Q: The target is an addiction module antidote protein of the HigA family, from Pseudomonadota, and the binder is a 94-residue minibinder.

Target: MTIRRQDVDAGRIDFKDMMRGSRKVYLPHPGRILMQEWLEPLDISAYRLAHELAVPLSRISAILNGKRSISADTALRLARFFSTSPNLWLGLQQAYDLDQERRLSGRQIESAVHPLGREAA

Starting design: SEELEEKLEDILSRMIAIAIVAMREAGEAVEEFAEAFGEALENPTEESLEKIKELFEELVDKIEDEKLKKLMKDYLAVFSKLFEKWIEVEKKLQ

Here is the predicted structure of the unmutated complex.
């Protein structure tokens, strides 16, 4: 769900309740950003995008549903079609992957793996 | 309700994701942005909002990708409006 300017302007959002918790902000899958910032504003369907990128519809659908990563191949195709840097898509994917992994395994990794040089002190 | 938290979380999560990509392209450290956002969320004032805007606008100026710049500007505009509303609400509830 996207916060709309009219909802903010009308005072329908109570920020005090939203900001009191210790909630962590989870980074979005890049497929959500692709859908919300490119496909929806441009009225491009998943079917049309798959056709324009010359890839199977199933690849696009899985990316948009957060089930599949944006590969380098897909990033290059998106970059060409939308006139962006490929690093936009790869960077969004990397940020998401790191955020997810910290959540799933962060404590385990920190317990099992130690920074180089600690035992040298 | 979850609607209010979801809306703020959504715009913040997208801003942070885009800022990370932009900071990597610009060669900037993430820590200054994280500190500024954290301080603003704990103390919502016009001063804390202006700090975020300054950092974000400096970052935008270093980015060559026009689509990334536009996305950053759009997110900052939405965030600023929401944050200004929040400041007003806090003043009225005092």
């Amino acid at each position: 769900m996207t916060i709309r300017r009219q909802d903010v302007d009308a005072g329908r959002i109570d920020f005090k309740d939203m900001m009191r918790g210790s909630r962590k902000v989870y980074l979005p899958h890049p497929g959500r950003i692709l859908m919300q910032e490119w496909l929806e504003p441009l009225d491009i369907s998943a079917y049309r995008l798959a056709h324009e990128l010359a890839v199977p519809l199933s690849r696009i659908s899985a990316i948009l549903n957060g089930k599949r990563s944006i590969s380098a191949d897909t990033a290059l195709r998106l970059a060409r079609f939308f006139s962006t840097s490929p690093n936009l898509w790869l960077g969004l994917q990397q940020a998401y992957d790191l955020d997810q992994e910290r959540r799933l395994s962060g404590r385990q990794i920190e317990s099992a793996v130690h920074p180089l040089g600690r035992e040298a002190a | 309700s979850e609607e209010l938290e979801e809306k703020l979380e959504d715009i913040l999560s997208r801003m942070i994701a885009i800022a990370i990509v932009a900071m990597r392209e610009a060669g900037e450290a993430v820590e200054e942005f994280a500190e500024a956002f954290g301080e603003a969320l704990e103390n919502p004032t016009e001063e804390s909002l202006e700090k975020i805007k300054e950092l974000f606008e400096e970052l935008v100026d270093k980015i060559e990708d026009e689509k990334l710049k536009k996305l950053m500007k759009d997110y900052l505009a939405v965030f600023s409006k929401l944050f200004e509303k929040w400041i007003e609400v806090e003043k009225k509830l005092q």

How does this design sit on the target?

A: Its first helix lays Leu12, Ile16, Ile20 and Val21 along a nonpolar surface that includes target Val25, Leu27, Ala95 and Leu92. Its second helix reaches target Met19, and its fourth meets target Phe15, Glu37 and Trp38. All structures and binding effects here are computed, with no experimental test. Each variant is compared with the parent, the best design so far.

Q: Does changing serine 13 to glutamate, lysine 85 to arginine and leucine 93 to methionine make the binder stick better?

A: No, predicted binding is much worse, and no reliable bound structure emerges. Binder Lys85 and Leu93 have no lasting target contacts, while Ser13 grazes the target loop from Val25 to Pro28. A long, charged glutamate may fit poorly there, though its effect is not isolated.

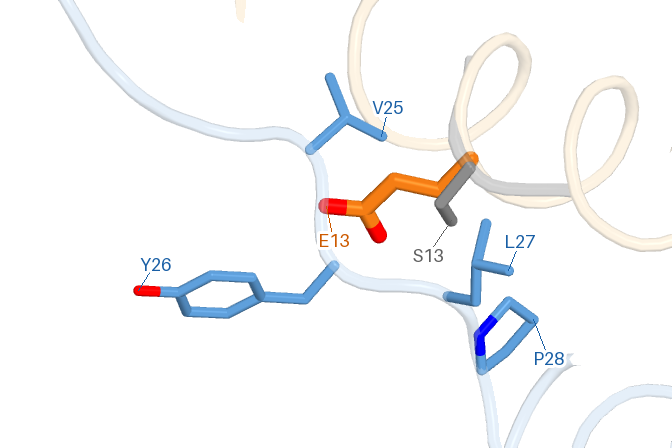
Serine 13 to glutamate on the parent's pose beside target Val25 to Pro28, with the old side chain gray, the new one orange and target residues blue. Only one of the repeated predictions is pictured each time, with dashes for its possible hydrogen bonds; a bond that most other predictions lack is treated as absent in the text.

Q: Is the variant with glutamate 42 to asparagine and lysine 67 to alanine likely to gain or lose affinity?

A: It is predicted to gain. Binder Lys67 only skims target Trp38 and Phe82 to Thr84, whereas Ala67 rests against Thr84, perhaps because a small side chain allows a closer approach. Binder Asn42 brushes target Met18 and Arg20, where Glu42 has no steady contact. The binder shifts, and its Asp65 adds a hydrogen bond to target Ser85, though some other contacts lapse. Both replacements carry forward and share the credit.

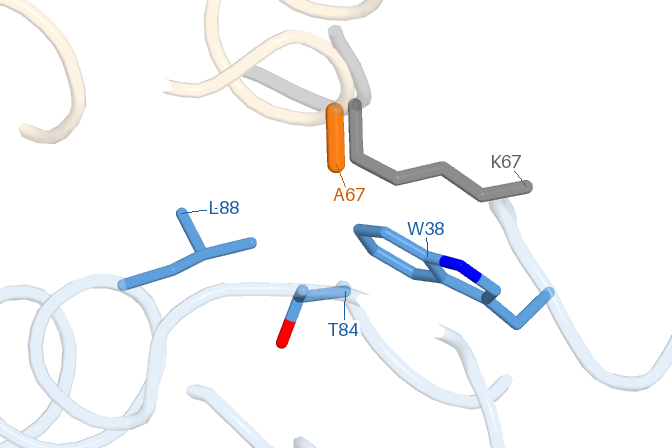
Lysine 67 to alanine on the variant's pose, with target Trp38, Thr84 and Leu88.

Q: Do glycine 27 to glutamine, glutamate 31 to aspartate and glutamate 90 to aspartate enhance affinity over the parent?

A: No, modelled affinity is greatly diminished, with no trustworthy placement. In the parent, Glu31 lies against target Arg5 and Glu90 forms a salt bridge with target Arg20. The shorter aspartates may not reach, or the binder loop may need the flexibility of Gly27.

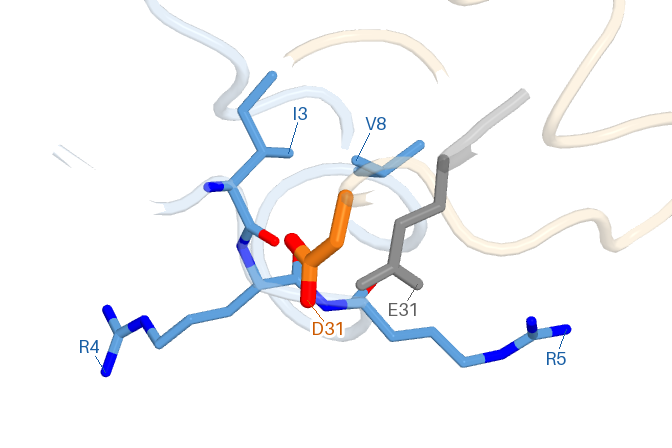
Glutamate 31 to aspartate on the parent's pose, with target Ile3, Arg4, Arg5 and Val8.

Q: How does aspartate 65 to serine change binding?

A: It leaves predicted binding as is, so the parent stays. This binder loop residue loses its hydrogen bonds to target Ser85. As the pose shifts, binder Leu71 meets target Trp38, which may compensate, while binder Leu41 leaves target Met18.

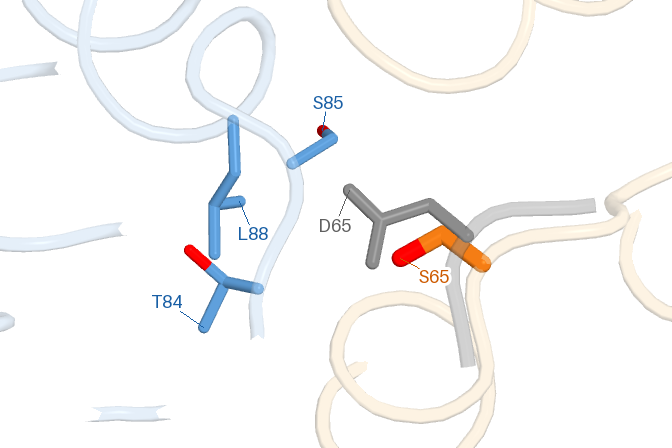
Aspartate 65 to serine, with target Thr84, Ser85 and Leu88.

Q: Does arginine 24 to threonine make the binder stick better?

A: No, computed binding stays roughly where it is. Binder Arg24, on the first helix, hydrogen bonds to target Asn87 and Gln94, and threonine keeps only Asn87. The shifted binder also trades its Glu9 salt bridge for packing between its Ile16 and target Met18 and Met19. The parent keeps arginine.

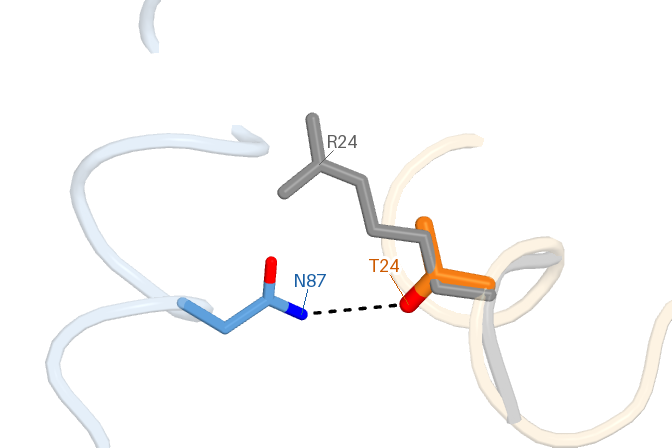
Arginine 24 to threonine on the variant's pose, with target Asn87.

Q: Is affinity likely to rise or fall with glutamate 9 to valine and asparagine 42 to aspartate?

A: It is expected to fall, and neither is kept. Binder position 9 gives up its salt bridge with target Arg23 and touches target Met18 instead. Binder Asp42 meets target Lys16 and pairs with target Arg20. With contacts gained as well as lost, the structure does not clearly explain the decline.

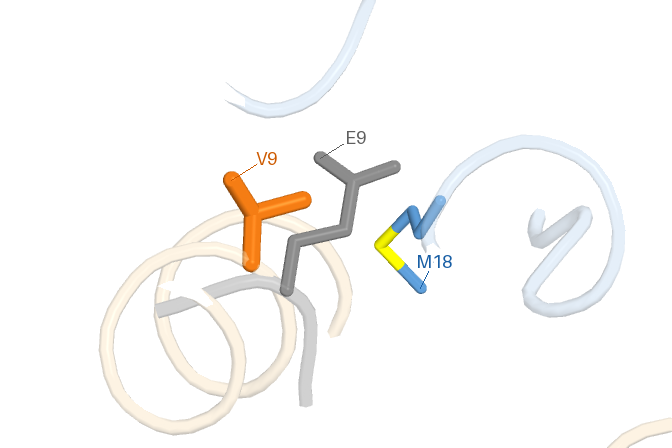
Glutamate 9 to valine on the variant's pose, with target Met18.

Q: Does the glycine 27 to tryptophan variant show enhanced affinity?

A: No, predicted affinity is sharply diminished, and the binder has no convincing position. Its Gly27 makes no steady target contact, yet both variants replacing it fare badly. Glycine allows backbone angles that other residues resist, so this loop may depend on it.

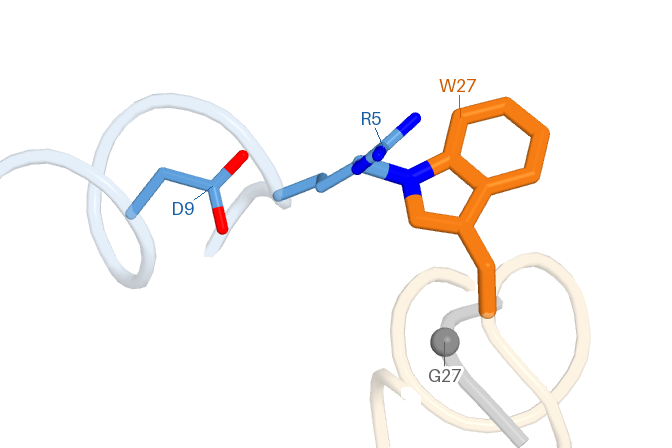
Glycine 27 to tryptophan, with target Arg5 and Asp9.

Q: What do leucine 12 to isoleucine, alanine 17 to phenylalanine and valine 21 to isoleucine do to binding?

A: They severely erode modelled binding and leave the complex uncertain. In the parent, Leu12 meets target Val25, Ala17 grazes target Leu27, Pro28 and Leu92, and Val21 nestles against target Leu88, Gly91 and Leu92. Added bulk or altered branching probably spoils this close fit, but no single replacement can be blamed.

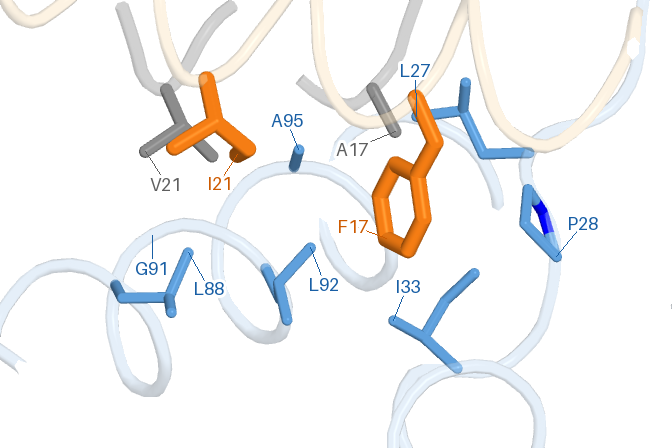
Alanine 17 to phenylalanine and valine 21 to isoleucine, with target residues including Leu27, Pro28, Leu88 and Leu92.

Q: Does the binder stick better with leucine 12 to tyrosine and arginine 14 to tryptophan?

A: No, it is predicted to bind far worse, without a dependable pose. The parent's Leu12 rests on target Val25 and its Arg14 hydrogen bonds to target Gln36. Large, rigid rings may crowd the first helix away from the target.

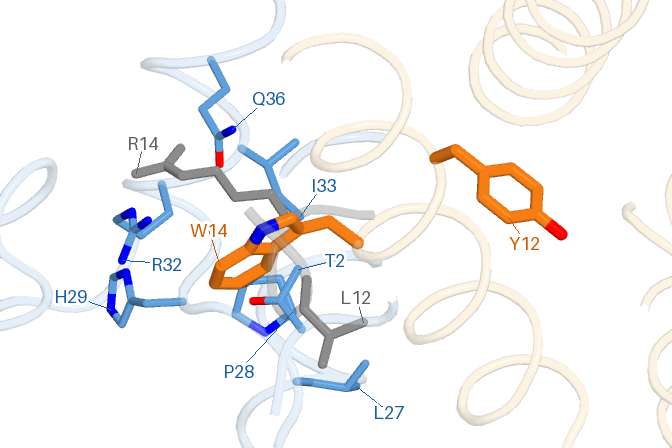
Arginine 14 to tryptophan and leucine 12 to tyrosine, with target residues including Leu27, Pro28, Arg32 and Gln36.

Q: Is glutamate 9 to valine alone likely to gain or lose affinity?

A: A gain is predicted. Binder Val9 loses the salt bridge but still lies against target Arg23 and adds target Val25, suggesting that nonpolar packing suits this patch. Binder Arg14 also regains a salt bridge with target Glu37, and binder Leu71 meets target Trp38. The earlier decline therefore seems tied to including Asp42. Val9 joins the parent.

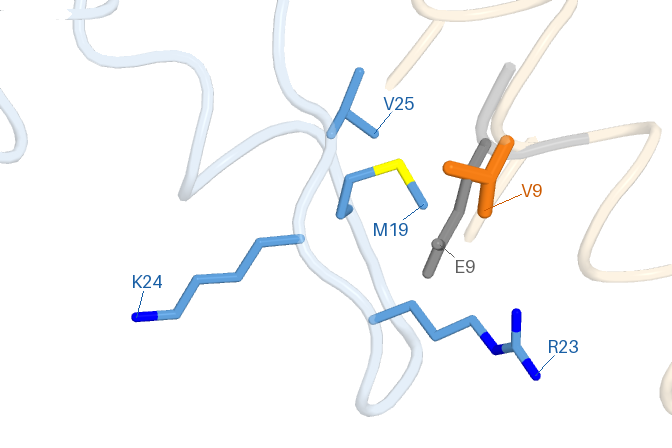
Glutamate 9 to valine, with target Met19, Arg23, Lys24 and Val25.

Q: Is affinity enhanced by valine 9 to isoleucine, serine 13 to asparagine and glutamate 31 to methionine?

A: No, computed affinity is much diminished, and no credible complex appears. The parent's Val9 and Ser13 face the target loop around Val25, while its Glu31 touches target Ile3 and Arg4 and hydrogen bonds to the Arg5 backbone. Crowding at binder position 13 is again plausible, but any of these replacements could contribute.

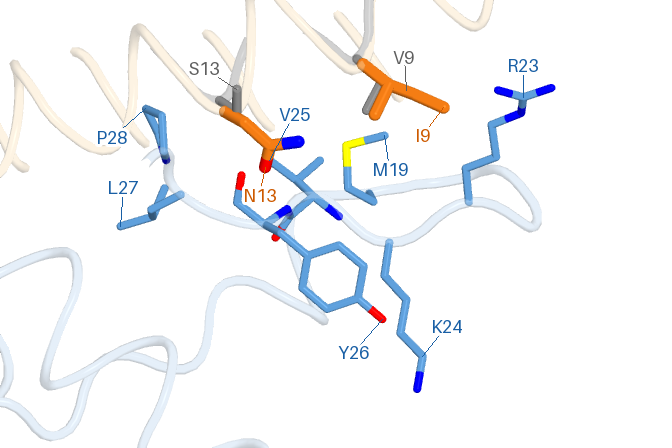
Valine 9 to isoleucine and serine 13 to asparagine on the parent's pose, with target Met19 and Arg23 to Pro28.

Q: How do glutamate 5 to histidine, isoleucine 20 to valine and glutamate 31 to methionine change binding?

A: They erode predicted binding heavily. Binder position 5 swaps a salt bridge with target Arg23 for contact with target Met19, and the shorter Val20 keeps target Ala95 but loses Phe15. Binder Met31 spreads over the target's amino-terminal segment but drops the hydrogen bond to its Arg5. These losses may outweigh the new packing.

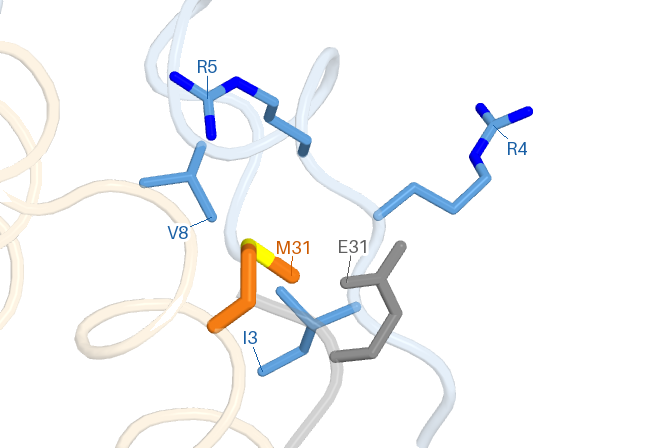
Glutamate 31 to methionine on the variant's pose, with target Ile3, Arg4, Arg5 and Val8.

Q: Do serine 13 to glycine, arginine 14 to serine and valine 78 to lysine make the binder stick better?

A: Yes, modelled binding improves. Binder Gly13 skims the same target loop as serine. Binder Ser14 gives up arginine's bonds to target Gln36 and Glu37, but removes a positive charge near target Arg32. On the binder's fourth helix, Lys78 takes over the Glu37 salt bridge from a previously unengaged position. The pose shifts, bringing binder Ala17 onto target Leu27 and binder Ala34 onto target Phe15. Less crowding and repulsion may explain the joint gain, and all three carry forward.

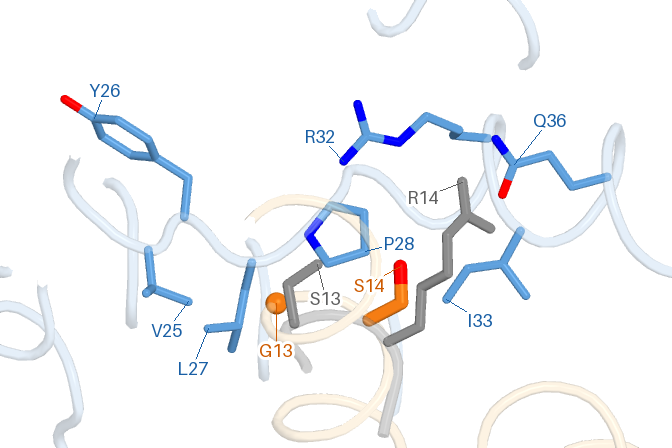
Arginine 14 to serine and serine 13 to glycine, with target Val25 to Pro28, Arg32, Ile33 and Gln36.

Q: Is asparagine 42 to aspartate alone likely to gain or lose affinity?

A: Likely neither; predicted affinity holds. Binder Asn42 only brushes target Met19 and Arg20, and aspartate makes no lasting contact. Its apparent cost earlier may depend on the surrounding sequence and pose. Asn42 stays.

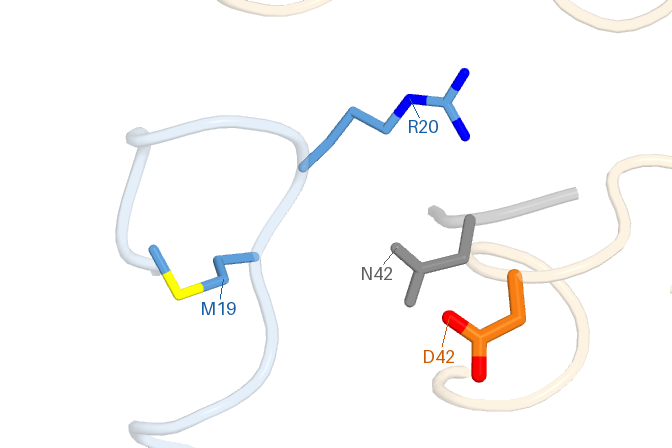
Asparagine 42 to aspartate, with target Met19 and Arg20.

Q: Does aspartate 74 to glutamate enhance affinity over the parent?

A: No, expected affinity is comparable. Either side chain on the binder's fourth helix puts a negative charge near target Glu37, so any repulsion presumably persists. The parent is unchanged.

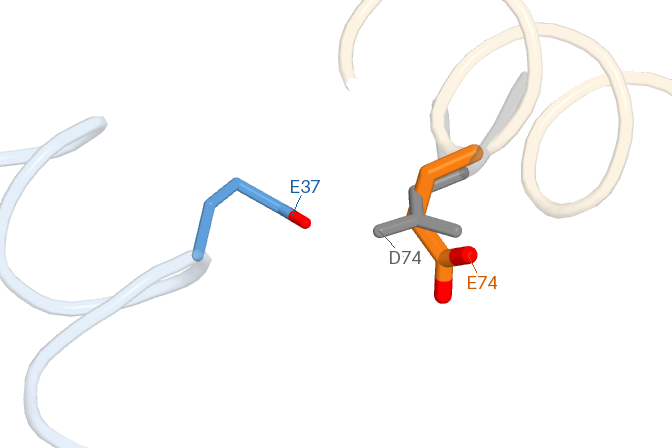
Aspartate 74 to glutamate, with target Glu37.

Q: What does phenylalanine 37 to tryptophan do to binding?

A: It leaves computed binding about the same. On the binder's second helix, the larger ring keeps target Met18 and also reaches target Phe15. There seems to be room, but no clear benefit, so phenylalanine stays.

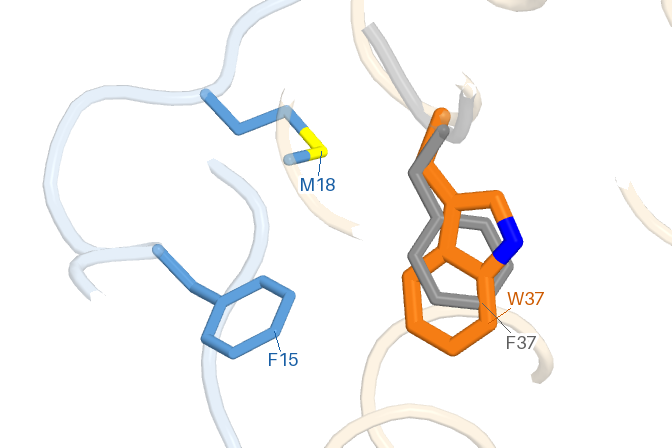
Phenylalanine 37 to tryptophan, with target Phe15 and Met18.

Q: Does the binder stick better with valine 9 to isoleucine, alanine 34 to leucine and tyrosine 75 to phenylalanine?

A: No, predicted binding is far worse. Binder Ile9 adds contact with target Met19, and binder Leu34 with target Ile13. Binder Phe75 still lies on target Glu37 but lacks the hydroxyl that bonds to target Gln36. That loss or the added bulk may matter, though the contacts do not fully explain so large a drop.

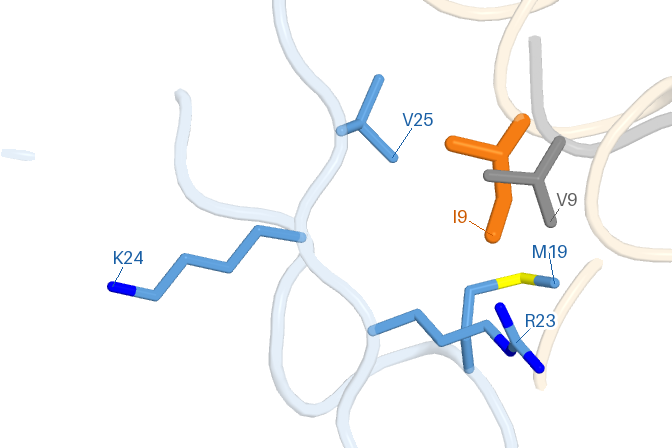
Valine 9 to isoleucine, with target Met19, Arg23, Lys24 and Val25.

Q: Which design is best overall?

A: It is the one combining glutamate 9 to valine, serine 13 to glycine, arginine 14 to serine, glutamate 42 to asparagine, lysine 67 to alanine and valine 78 to lysine. It is predicted to bind far better than the start, with a confidently modelled interface.

Its sequence: SEELEEKLVDILGSMIAIAIVAMREAGEAVEEFAEAFGEALNNPTEESLEKIKELFEELVDKIEDEALKKLMKDYLAKFSKLFEKWIEVEKKLQ

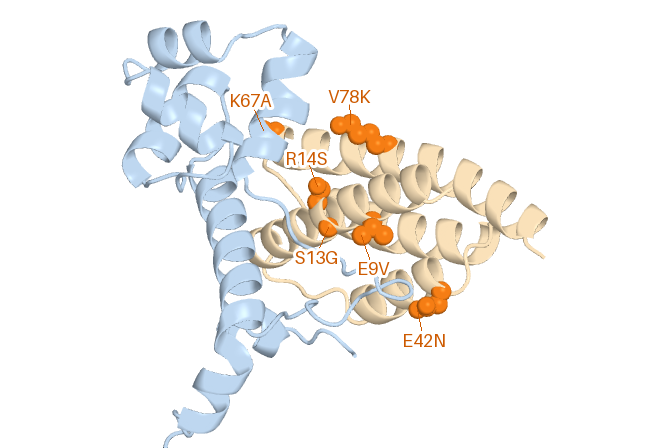
The whole final complex, with the target pale blue, the binder pale orange and side chains that differ from the start as orange spheres.

Q: What does this target want from a binder?

A: The predictions favor a closely fitting nonpolar first helix. Binder Val9 and Leu12 cover target Val25, binder Ile16, Ala17 and Ile20 cover target Leu27 and Phe15, and binder Val21 meets target Gly91 and Leu92. On the second helix, Ala34, an aromatic residue at 37 and Leu41 cover the patch formed by target Phe15, Met18 and Met19. Small residues at binder positions 13, 14 and 67 appear favored, though each arrives with other replacements.

Around that core, the models favor complementary polar groups: binder Glu5 and Glu90 near target Arg20, binder Lys78 at target Glu37, and binder Tyr75 at target Gln36. Binder positions 24, 65 and 74 tolerate the polar alternatives tried.

The predictions argue against replacing binder Gly27 and, on evidence from combined replacements, against changing Glu31 or adding bulk at positions 12, 13, 14, 17 and 21. Extra contact alone does not reliably improve predicted binding, and fit and charge placement seem to matter more.